# A nanobody against a transcriptional regulator from Acidithiobacillaceae

The target is a transcriptional regulator from Acidithiobacillaceae, possibly a single domain of it.

Target sequence: MNLISYLDEFGNSALAQALGVTPSLISQWKTGRRNISPESAIRIERATAGAVTRAELRPDIFGPLHHEPQDRGAA

Starting nanobody, numbered sequentially along the chain: QVQLQESGGGLVMTGGSLRLSCAVSGRTKGIFAYAWFRQAPGKEREFVSGMYVASGRTYSADSVKDRFTISRDKTKNTVYLQMNSLKPEDTAVYYCAATKIVGADVLTDIEAYAYWGQGTQVTVSS

A model of the two together, with the target as the first chain:
């Protein structure tokens, strides 16, 4: 599910606490005012037990058809 | 603010099956996970099986993973524990629990669960 839908159902505060970040940072991610780093995308996926995936948060890096990022280490 | 009520417990023969139900009501928005725990006489309460609400993914303790299955009916807001191939060591009070705490390790963490049913007795005889 996308991050906005997840936060509307489960709340900003619970995710912020799970990640050790402020609710303000969660809100900035939700509104697009701050980019989600690849590392944070992985942490969100783990904390939500896969409900919000890294590919949903960063399709430019982890998306099914976008496979040229440096962090994959491939050609 | 979340109410959980178990039912379906009882006496069953070794090798038999039983399905426990947990009716969920109240302010259920934000529940991260449901789980079943059990407590045998003289033992600590232990994790049996759990489910993440958003993904529907499940996990069961090794002692029951081939025999017990957690499931949920969203339309009835009811959580189930299907218990097959029952053994005398499965005799316990079974508790339904819910948590709004989020995290990768939360599912099996008894301390994370704030909402508990009153329990239902399951007795497996020889």
């Amino acid at each position: 599910m996308n991050l906005i839908s997840y936060l509307d159902e489960f709340g900003n505060s619970a995710l912020a606490q799970a990640l050790g970040v402020t609710p303000s940072l969660i809100s900035q991610w939700k509104t697009g005012r701050r980019n989600i780093s690849p590392e944070s995308a992985i942490r969100i996926e783990r904390a939500t037990a896969g409900a919000v995936t890294r590919a949903e948060l960063r399709p430019d890096i982890f998306g099914p058809l976008h496979h040229e990022p440096q962090d994959r280490g491939a050609a | 603010q979340v109410q959980l009520q178990e039912s379906g417990g009882g006496l069953v023969m070794t090798g038999g099956s039983l399905r426990l139900s947990c009716a969920v009501s109240g302010r259920t928005k934000g529940i991260f996970a449901y789980a079943w725990f059990r407590q045998a006489p003289g033992k600590e309460r232990e994790f049996v099986s759990g489910m993440y609400v958003a993904s529907g993914r499940t996990y069961s303790a090794d002692s029951v993973k081939d025999r017990f299955t957690i499931s949920r009916d969203k339309t009835k807001n009811t959580v189930y524990l299907q218990m097959n191939s029952l053994k005398p060591e499965d005799t316990a009070v079974y508790y339904c629990a819910a948590t709004k705490i989020v995290g990768a390790d939360v599912l099996t963490d008894i301390e994370a669960y704030a909402y508990w049913g009153q329990g239902t007795q399951v007795t497996v005889s020889s």

Every structure and binding outcome described here was computed by a prediction model; none was measured.

1. Introducing R57W/G103I into the binder is predicted to lower its affinity for the target by a large margin, so the working design stays as it was. In that design, Arg57 in CDR2 only grazes the target's Ala49, while Gly103 in CDR3 forms a backbone-to-backbone hydrogen bond with the target's Ala47. The model finds no reliable placement for the changed binder, so the new contacts are unknown. One likely reason is bulk: isoleucine adds a branched side chain where glycine has none. The two changes are not separated.

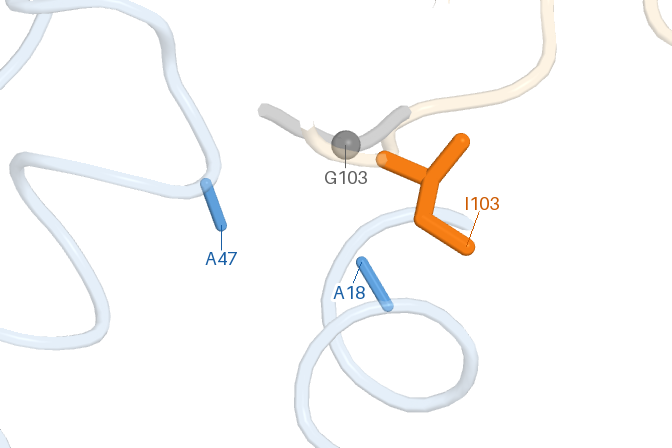
G103I laid onto the earlier design's pose, near target residues Ala18 and Ala47, with the old side chain gray, the new one orange and the target's residues blue. Throughout, dashed lines are the polar contacts of just the one model drawn; only those that persist from model to model count as bonds in the text.

2. Put simply, A54I/S55Q is predicted to make this binder stick to the target less tightly. The working design is kept. Both residues sit in CDR2. Ala54 rests against the target's Tyr6 and Phe10, and Ser55 lightly meets Ala49 and Ala51. Both replacements are larger, which may crowd a closely fitted loop, but the model gives no dependable pose to confirm it, and the pair cannot be split into separate effects.

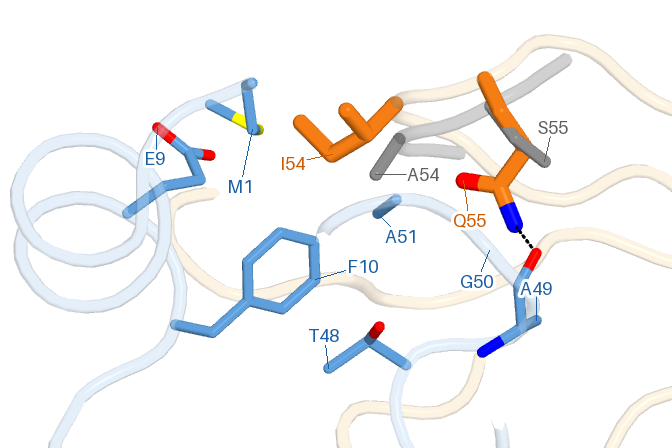
A54I and S55Q beside target residues Met1, Glu9, Phe10, Thr48, Ala49, Gly50 and Ala51.

3. K29G/A104T is worth a look, because it is predicted to impair binding to the target, and the working design again stands. Lys29 in CDR1 hydrogen-bonds through its side chain to the backbone of the target's Asp8 and lies against Glu9. Ala104 in CDR3 makes only slight contact with Arg46 and Ala47. Glycine has no side chain with which to keep the lysine's contacts, and its positive charge, well suited to an acidic patch, goes too. That probably contributes, though A104T may also matter and the new pose is uncertain.

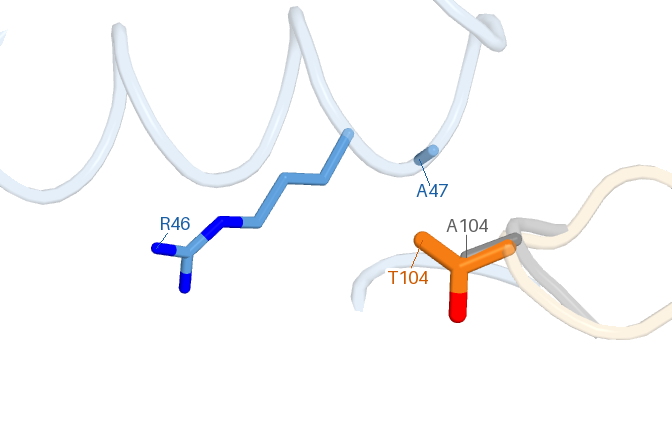
A104T beside target residues Arg46 and Ala47.

4. Provided I31R/V102T is present, the binder's hold on the target is predicted to loosen greatly; the working design is unchanged. Ile31 in CDR1 lightly touches the target's Phe10, and Val102 in CDR3 nestles against Ala14, Ala18 and Ala47. Each change puts a more polar side chain beside a largely nonpolar surface, a plausible reason for the loss. No trustworthy pose emerges, and the candidate does not show which change costs more.

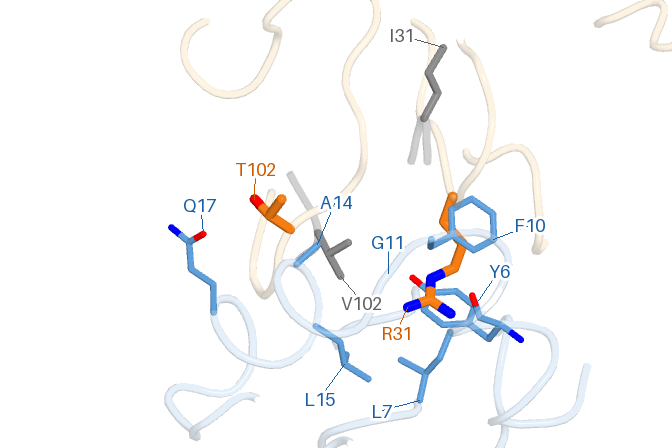
I31R and V102T laid onto the earlier design's pose, near target residues Tyr6, Leu7, Phe10, Gly11, Ala14, Leu15 and Gln17.

5. Introducing G30P/K100M into the binder is predicted to lower its affinity for the target, and the change is not carried forward. Gly30 in CDR1 shares a backbone-to-backbone hydrogen bond with the target's Glu9, whereas Lys100 in CDR3 has only a glancing contact with Ala14. Proline's backbone is stiffer and less able to hydrogen-bond than glycine's, so that link may suffer. The model leaves the new arrangement unresolved, and K100M could share the blame.

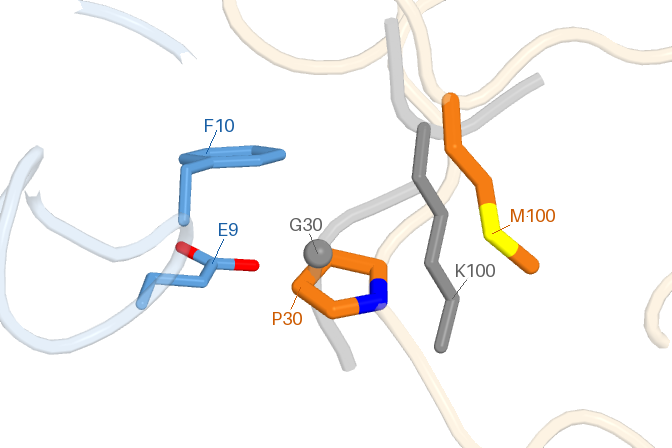
G30P and K100M, with target residues Glu9 and Phe10 drawn.

6. Put simply, I31R/V53I is predicted to make this binder stick to the target much less tightly, so the working design remains. Ile31 brushes the target's Phe10, and Val53 in CDR2 packs against the same ring. Arginine brings charge to this aromatic neighbor, while isoleucine keeps the greasy character of valine but is larger. Either could disturb the fit; with no firm pose and both changes present, the contacts cannot say which does.

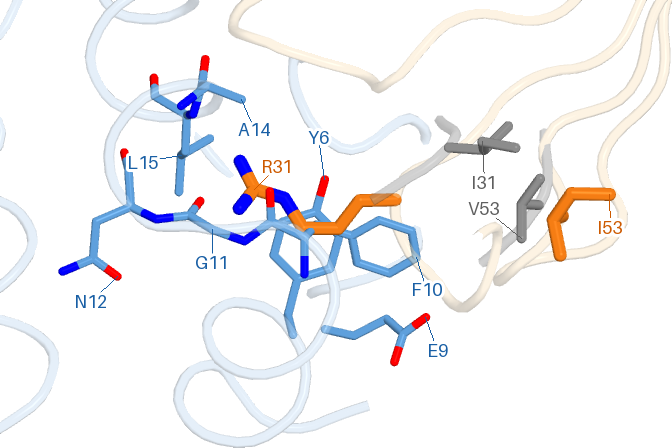
I31R and V53I laid onto the earlier design's pose, near target residues Tyr6, Glu9, Phe10, Gly11, Asn12, Ala14 and Leu15.

7. V102A/A104G is worth a look, because it is predicted to improve binding to the target, and it becomes the new working design. Val102 had packed on the target's Ala14, Ala18 and Ala47; Ala102 meets these and Tyr6 only lightly. Gly104, in place of an alanine that made slight contact with Arg46 and Ala47, gains a backbone-to-backbone hydrogen bond with Arg46. Smaller side chains may let CDR3 sit closer, trading some greasy packing for that bond. The gain belongs to the pair, not to either change alone.

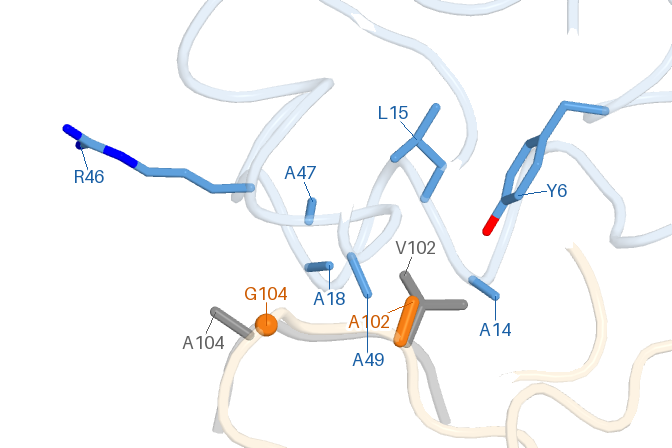
V102A and A104G beside target residues Tyr6, Ala14, Leu15, Ala18, Arg46, Ala47 and Ala49.

8. Provided R57K/G103L is present, the binder's hold on the target is predicted to loosen greatly. The working design, now with Ala102 and Gly104, is kept. Its Arg57 makes slight contact with the target's Ala49 and Gly50, and its Gly103 holds the backbone bond to Ala47. Lysine preserves the positive charge at 57, but leucine puts a bulky side chain at 103, which may hinder the close backbone approach. The new pose is not dependable, so this remains tentative.

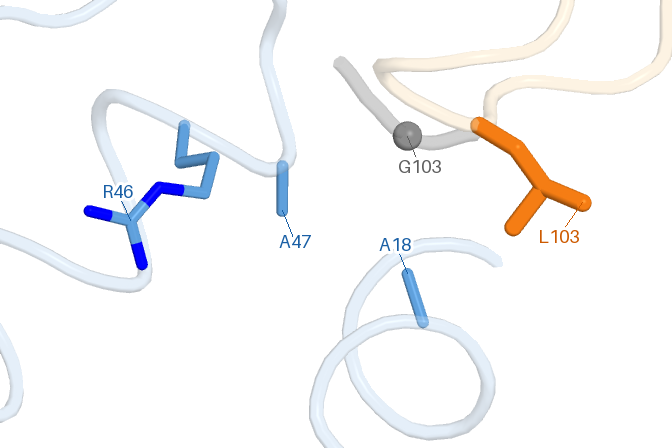
G103L beside target residues Ala18, Arg46 and Ala47.

9. Introducing F32Y/V53I into the binder is predicted to lower its affinity for the target by a large margin, and the working design stays in place. Phe32 in CDR1 packs on the target's Thr48, and Val53 packs on Phe10. Tyrosine keeps the aromatic ring but adds a polar hydroxyl, which may not suit the spot; isoleucine adds bulk at 53. The model settles on no clear pose, and the candidate does not separate the two effects.

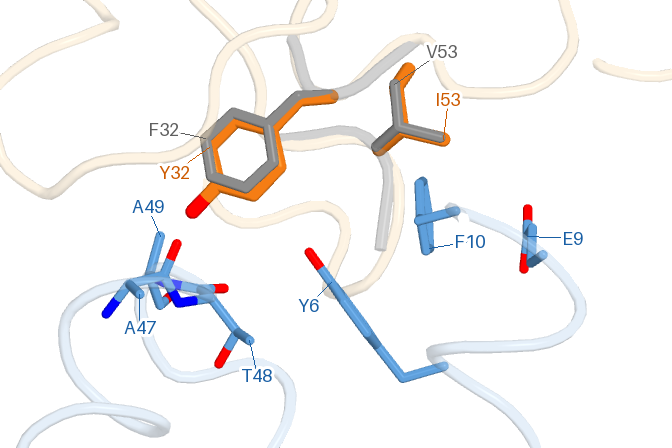
F32Y and V53I laid onto the earlier design's pose, near target residues Tyr6, Glu9, Phe10, Ala47, Thr48 and Ala49.

10. Put simply, V53T/A112K is predicted to make this binder stick to the target more tightly, and it is carried forward as the new working design. Val53 had packed on the target's Phe10; Thr53 touches that ring only lightly. Residue 112, in CDR3, has no lasting contact with the target as either alanine or lysine. The contacts therefore do not explain the improvement, and it cannot be assigned to one change.

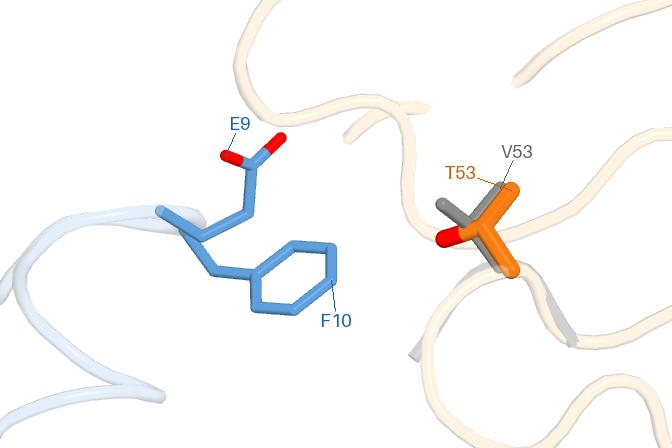
V53T beside target residues Glu9 and Phe10.

11. G30K/A102M is worth a look, because it is predicted to impair binding to the target; the working design is retained. Lys30 packs on the target's Phe10 but loses glycine's backbone bond to Glu9. Met102 gains packing on Tyr6, Phe10, Ala14 and Leu15, where Ala102 had only light contacts. Meanwhile, the unchanged Lys29 loses both its hydrogen bond to Asp8 and its packing on Glu9. The added greasy contact probably does not repay the lost polar ones.

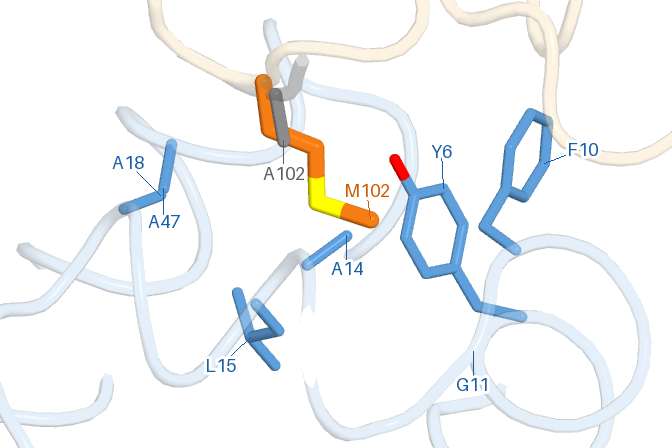
A102M beside target residues Tyr6, Phe10, Gly11, Ala14, Leu15, Ala18 and Ala47.

12. Provided G103K/G104Q is present, the binder's hold on the target is predicted to loosen greatly, so the working design is kept. The backbone bonds from Gly103 to the target's Ala47 and from Gly104 to Arg46 both disappear. Lys103 finds no lasting partner, while Gln104 packs on Arg46 and Ala49. In CDR1, Gly30 loses its bond to Glu9 and Phe32 moves from Thr48 to Tyr6 and Phe10. Ser55 gains a hydrogen bond to the backbone of Ala49, but these gains seem not to offset the three lost backbone links.

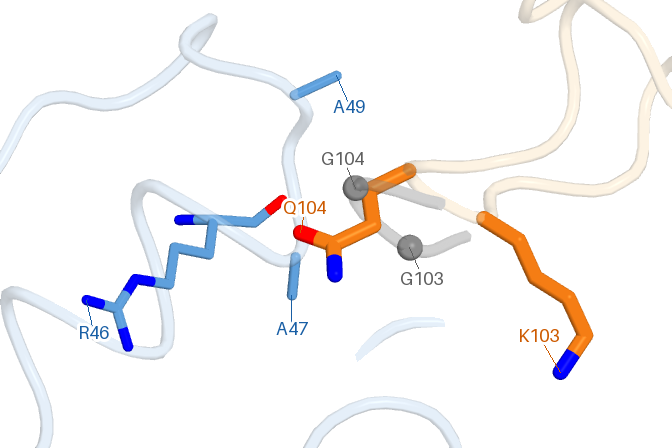
G103K and G104Q beside target residues Arg46, Ala47 and Ala49.

13. Introducing K29R/I31F into the binder is predicted to lower its affinity for the target by a large margin, and the working design is unchanged. Arg29 keeps the hydrogen bond to the backbone of the target's Asp8 but no longer packs on Glu9. Phe31 touches Phe10 as lightly as Ile31 did, and neighboring Gly30 loses its backbone bond to Glu9. Matching charge is apparently not enough here: arginine's different size and shape may unsettle the loop, though I31F may contribute.

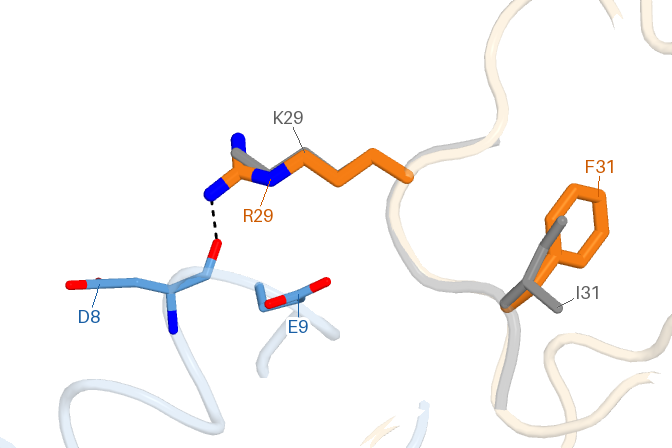
K29R and I31F, with target residues Asp8 and Glu9 drawn.

14. Put simply, F32M/A102I is predicted to make this binder stick to the target much less tightly; the working design stays. Met32 leaves the target's Thr48 and packs on Phe10 instead. Ile102 packs on Tyr6, Ala14, Leu15, Ala18 and Ala47, more extensively than alanine does. On contacts alone this looks like a gain, so they do not explain the large predicted loss.

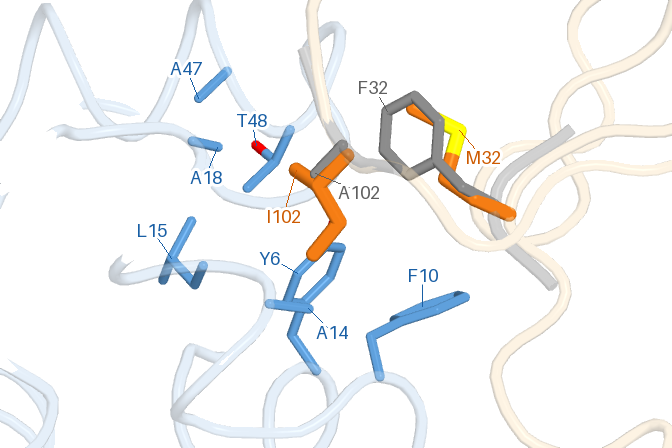
F32M and A102I beside target residues Tyr6, Phe10, Ala14, Leu15, Ala18, Ala47 and Thr48.

15. A54I/R57S is worth a look, because it is predicted to impair binding to the target severely, and it is not carried forward. Ile54 packs on the target's Met1, Phe10 and Ala51, where Ala54 meets only Phe10. Ser57 makes no lasting contact, whereas Arg57 hydrogen-bonds through its side chain to the backbone of Ala49. Phe32 also gains packing on Phe10 and Ala49. Serine's shorter, uncharged side chain loses the arginine's bond, which may outweigh the extra packing.

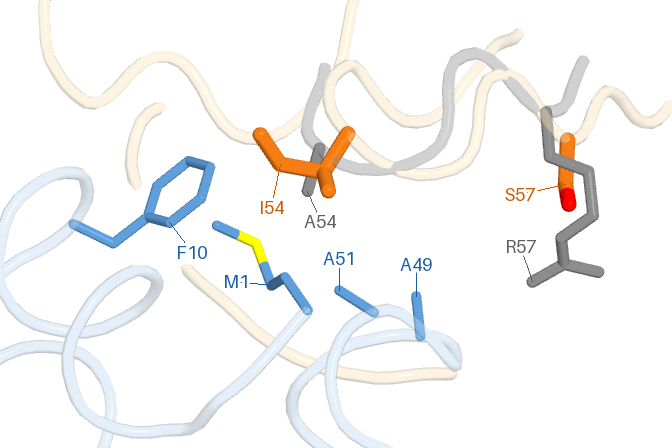
A54I and R57S beside target residues Met1, Phe10, Ala49 and Ala51.

16. Provided Y52V/G104N is present, the binder's hold on the target is predicted to loosen greatly, leaving the working design in place. In CDR2, Val52 still packs on the target's Ala49, as Tyr52 does, but without an aromatic ring. Asn104 only skims Arg46 and Ala47, having lost glycine's backbone bond to Arg46. Arg57 loses its bond to Ala49, while Ala54 gains packing on Tyr6. The two missing hydrogen bonds are a likely part of the cost, which the changes share.

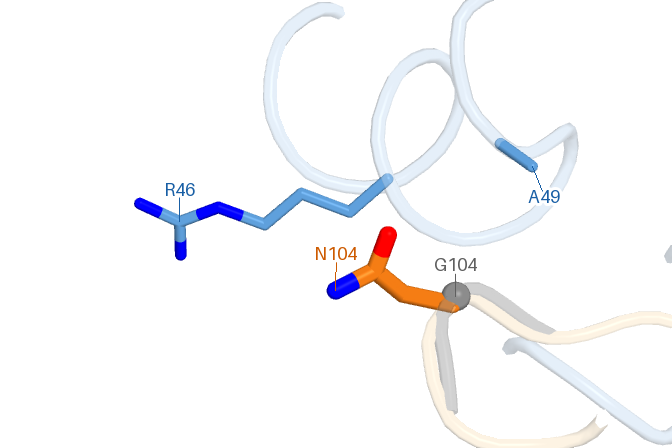
G104N beside target residues Arg46 and Ala49.

17. Introducing K29R/V106Y into the binder is predicted to lower its affinity for the target by a large margin, and the working design is kept. Arg29 again bonds to the backbone of the target's Asp8 without packing on Glu9, and Gly30 again loses its backbone bond to Glu9. Residue 106, in CDR3, has no lasting target contact before or after. The weakened contacts around Glu9 may explain part of the loss, but V106Y cannot be cleared.

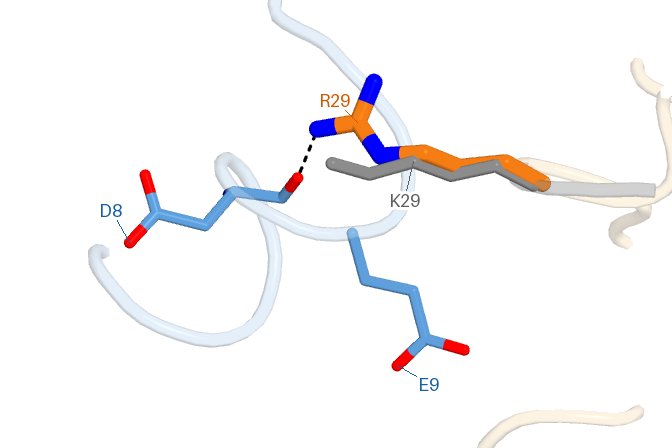
K29R beside target residues Asp8 and Glu9.

The best design overall is the one carrying V53T, V102A, A104G and A112K, predicted to bind far better than the starting nanobody: QVQLQESGGGLVMTGGSLRLSCAVSGRTKGIFAYAWFRQAPGKEREFVSGMYTASGRTYSADSVKDRFTISRDKTKNTVYLQMNSLKPEDTAVYYCAATKIAGGDVLTDIEKYAYWGQGTQVTVSS

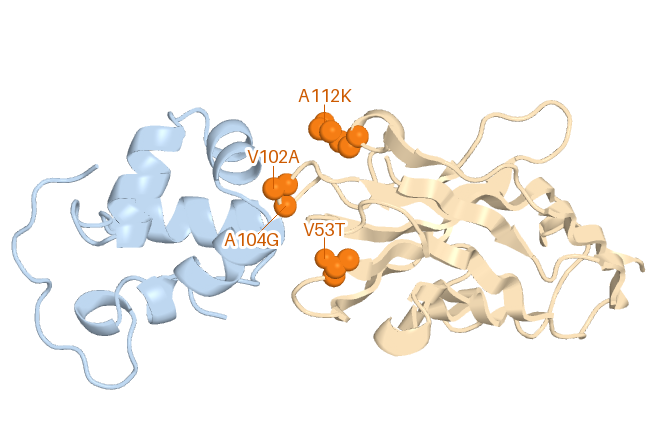
The whole final complex, with the target pale blue, the binder pale orange and the side chains that differ from the start shown as orange spheres.

What this target wants from a binder, so far as the predictions go, is close backbone contact supported by a few well-chosen side chains. In CDR1, they favor Lys29 beside the acidic pair Asp8 and Glu9, glycine at 30 for its backbone bond to Glu9, and phenylalanine at 32 against Thr48. In CDR2, they favor Tyr52 on Ala49, a small alanine at 54 near Phe10, and Arg57 bonding to the backbone of Ala49. In CDR3, glycines at 103 and 104 pair with the backbones of Ala47 and Arg46, and alanine at 102 does better than bulkier greasy residues.

The predictions advise against adding side chains at 103 or 104, enlarging 54 or 102, or swapping Lys29 for arginine merely because the charge matches. Arginine at 31 and isoleucine at 53 also appear only in weakened candidates, whereas threonine at 53 belongs to an improved pair. Extra packing is a poor guide on its own, since several candidates gain it and still lose predicted affinity. All of these lessons keep some doubt, because every candidate changes two positions at once.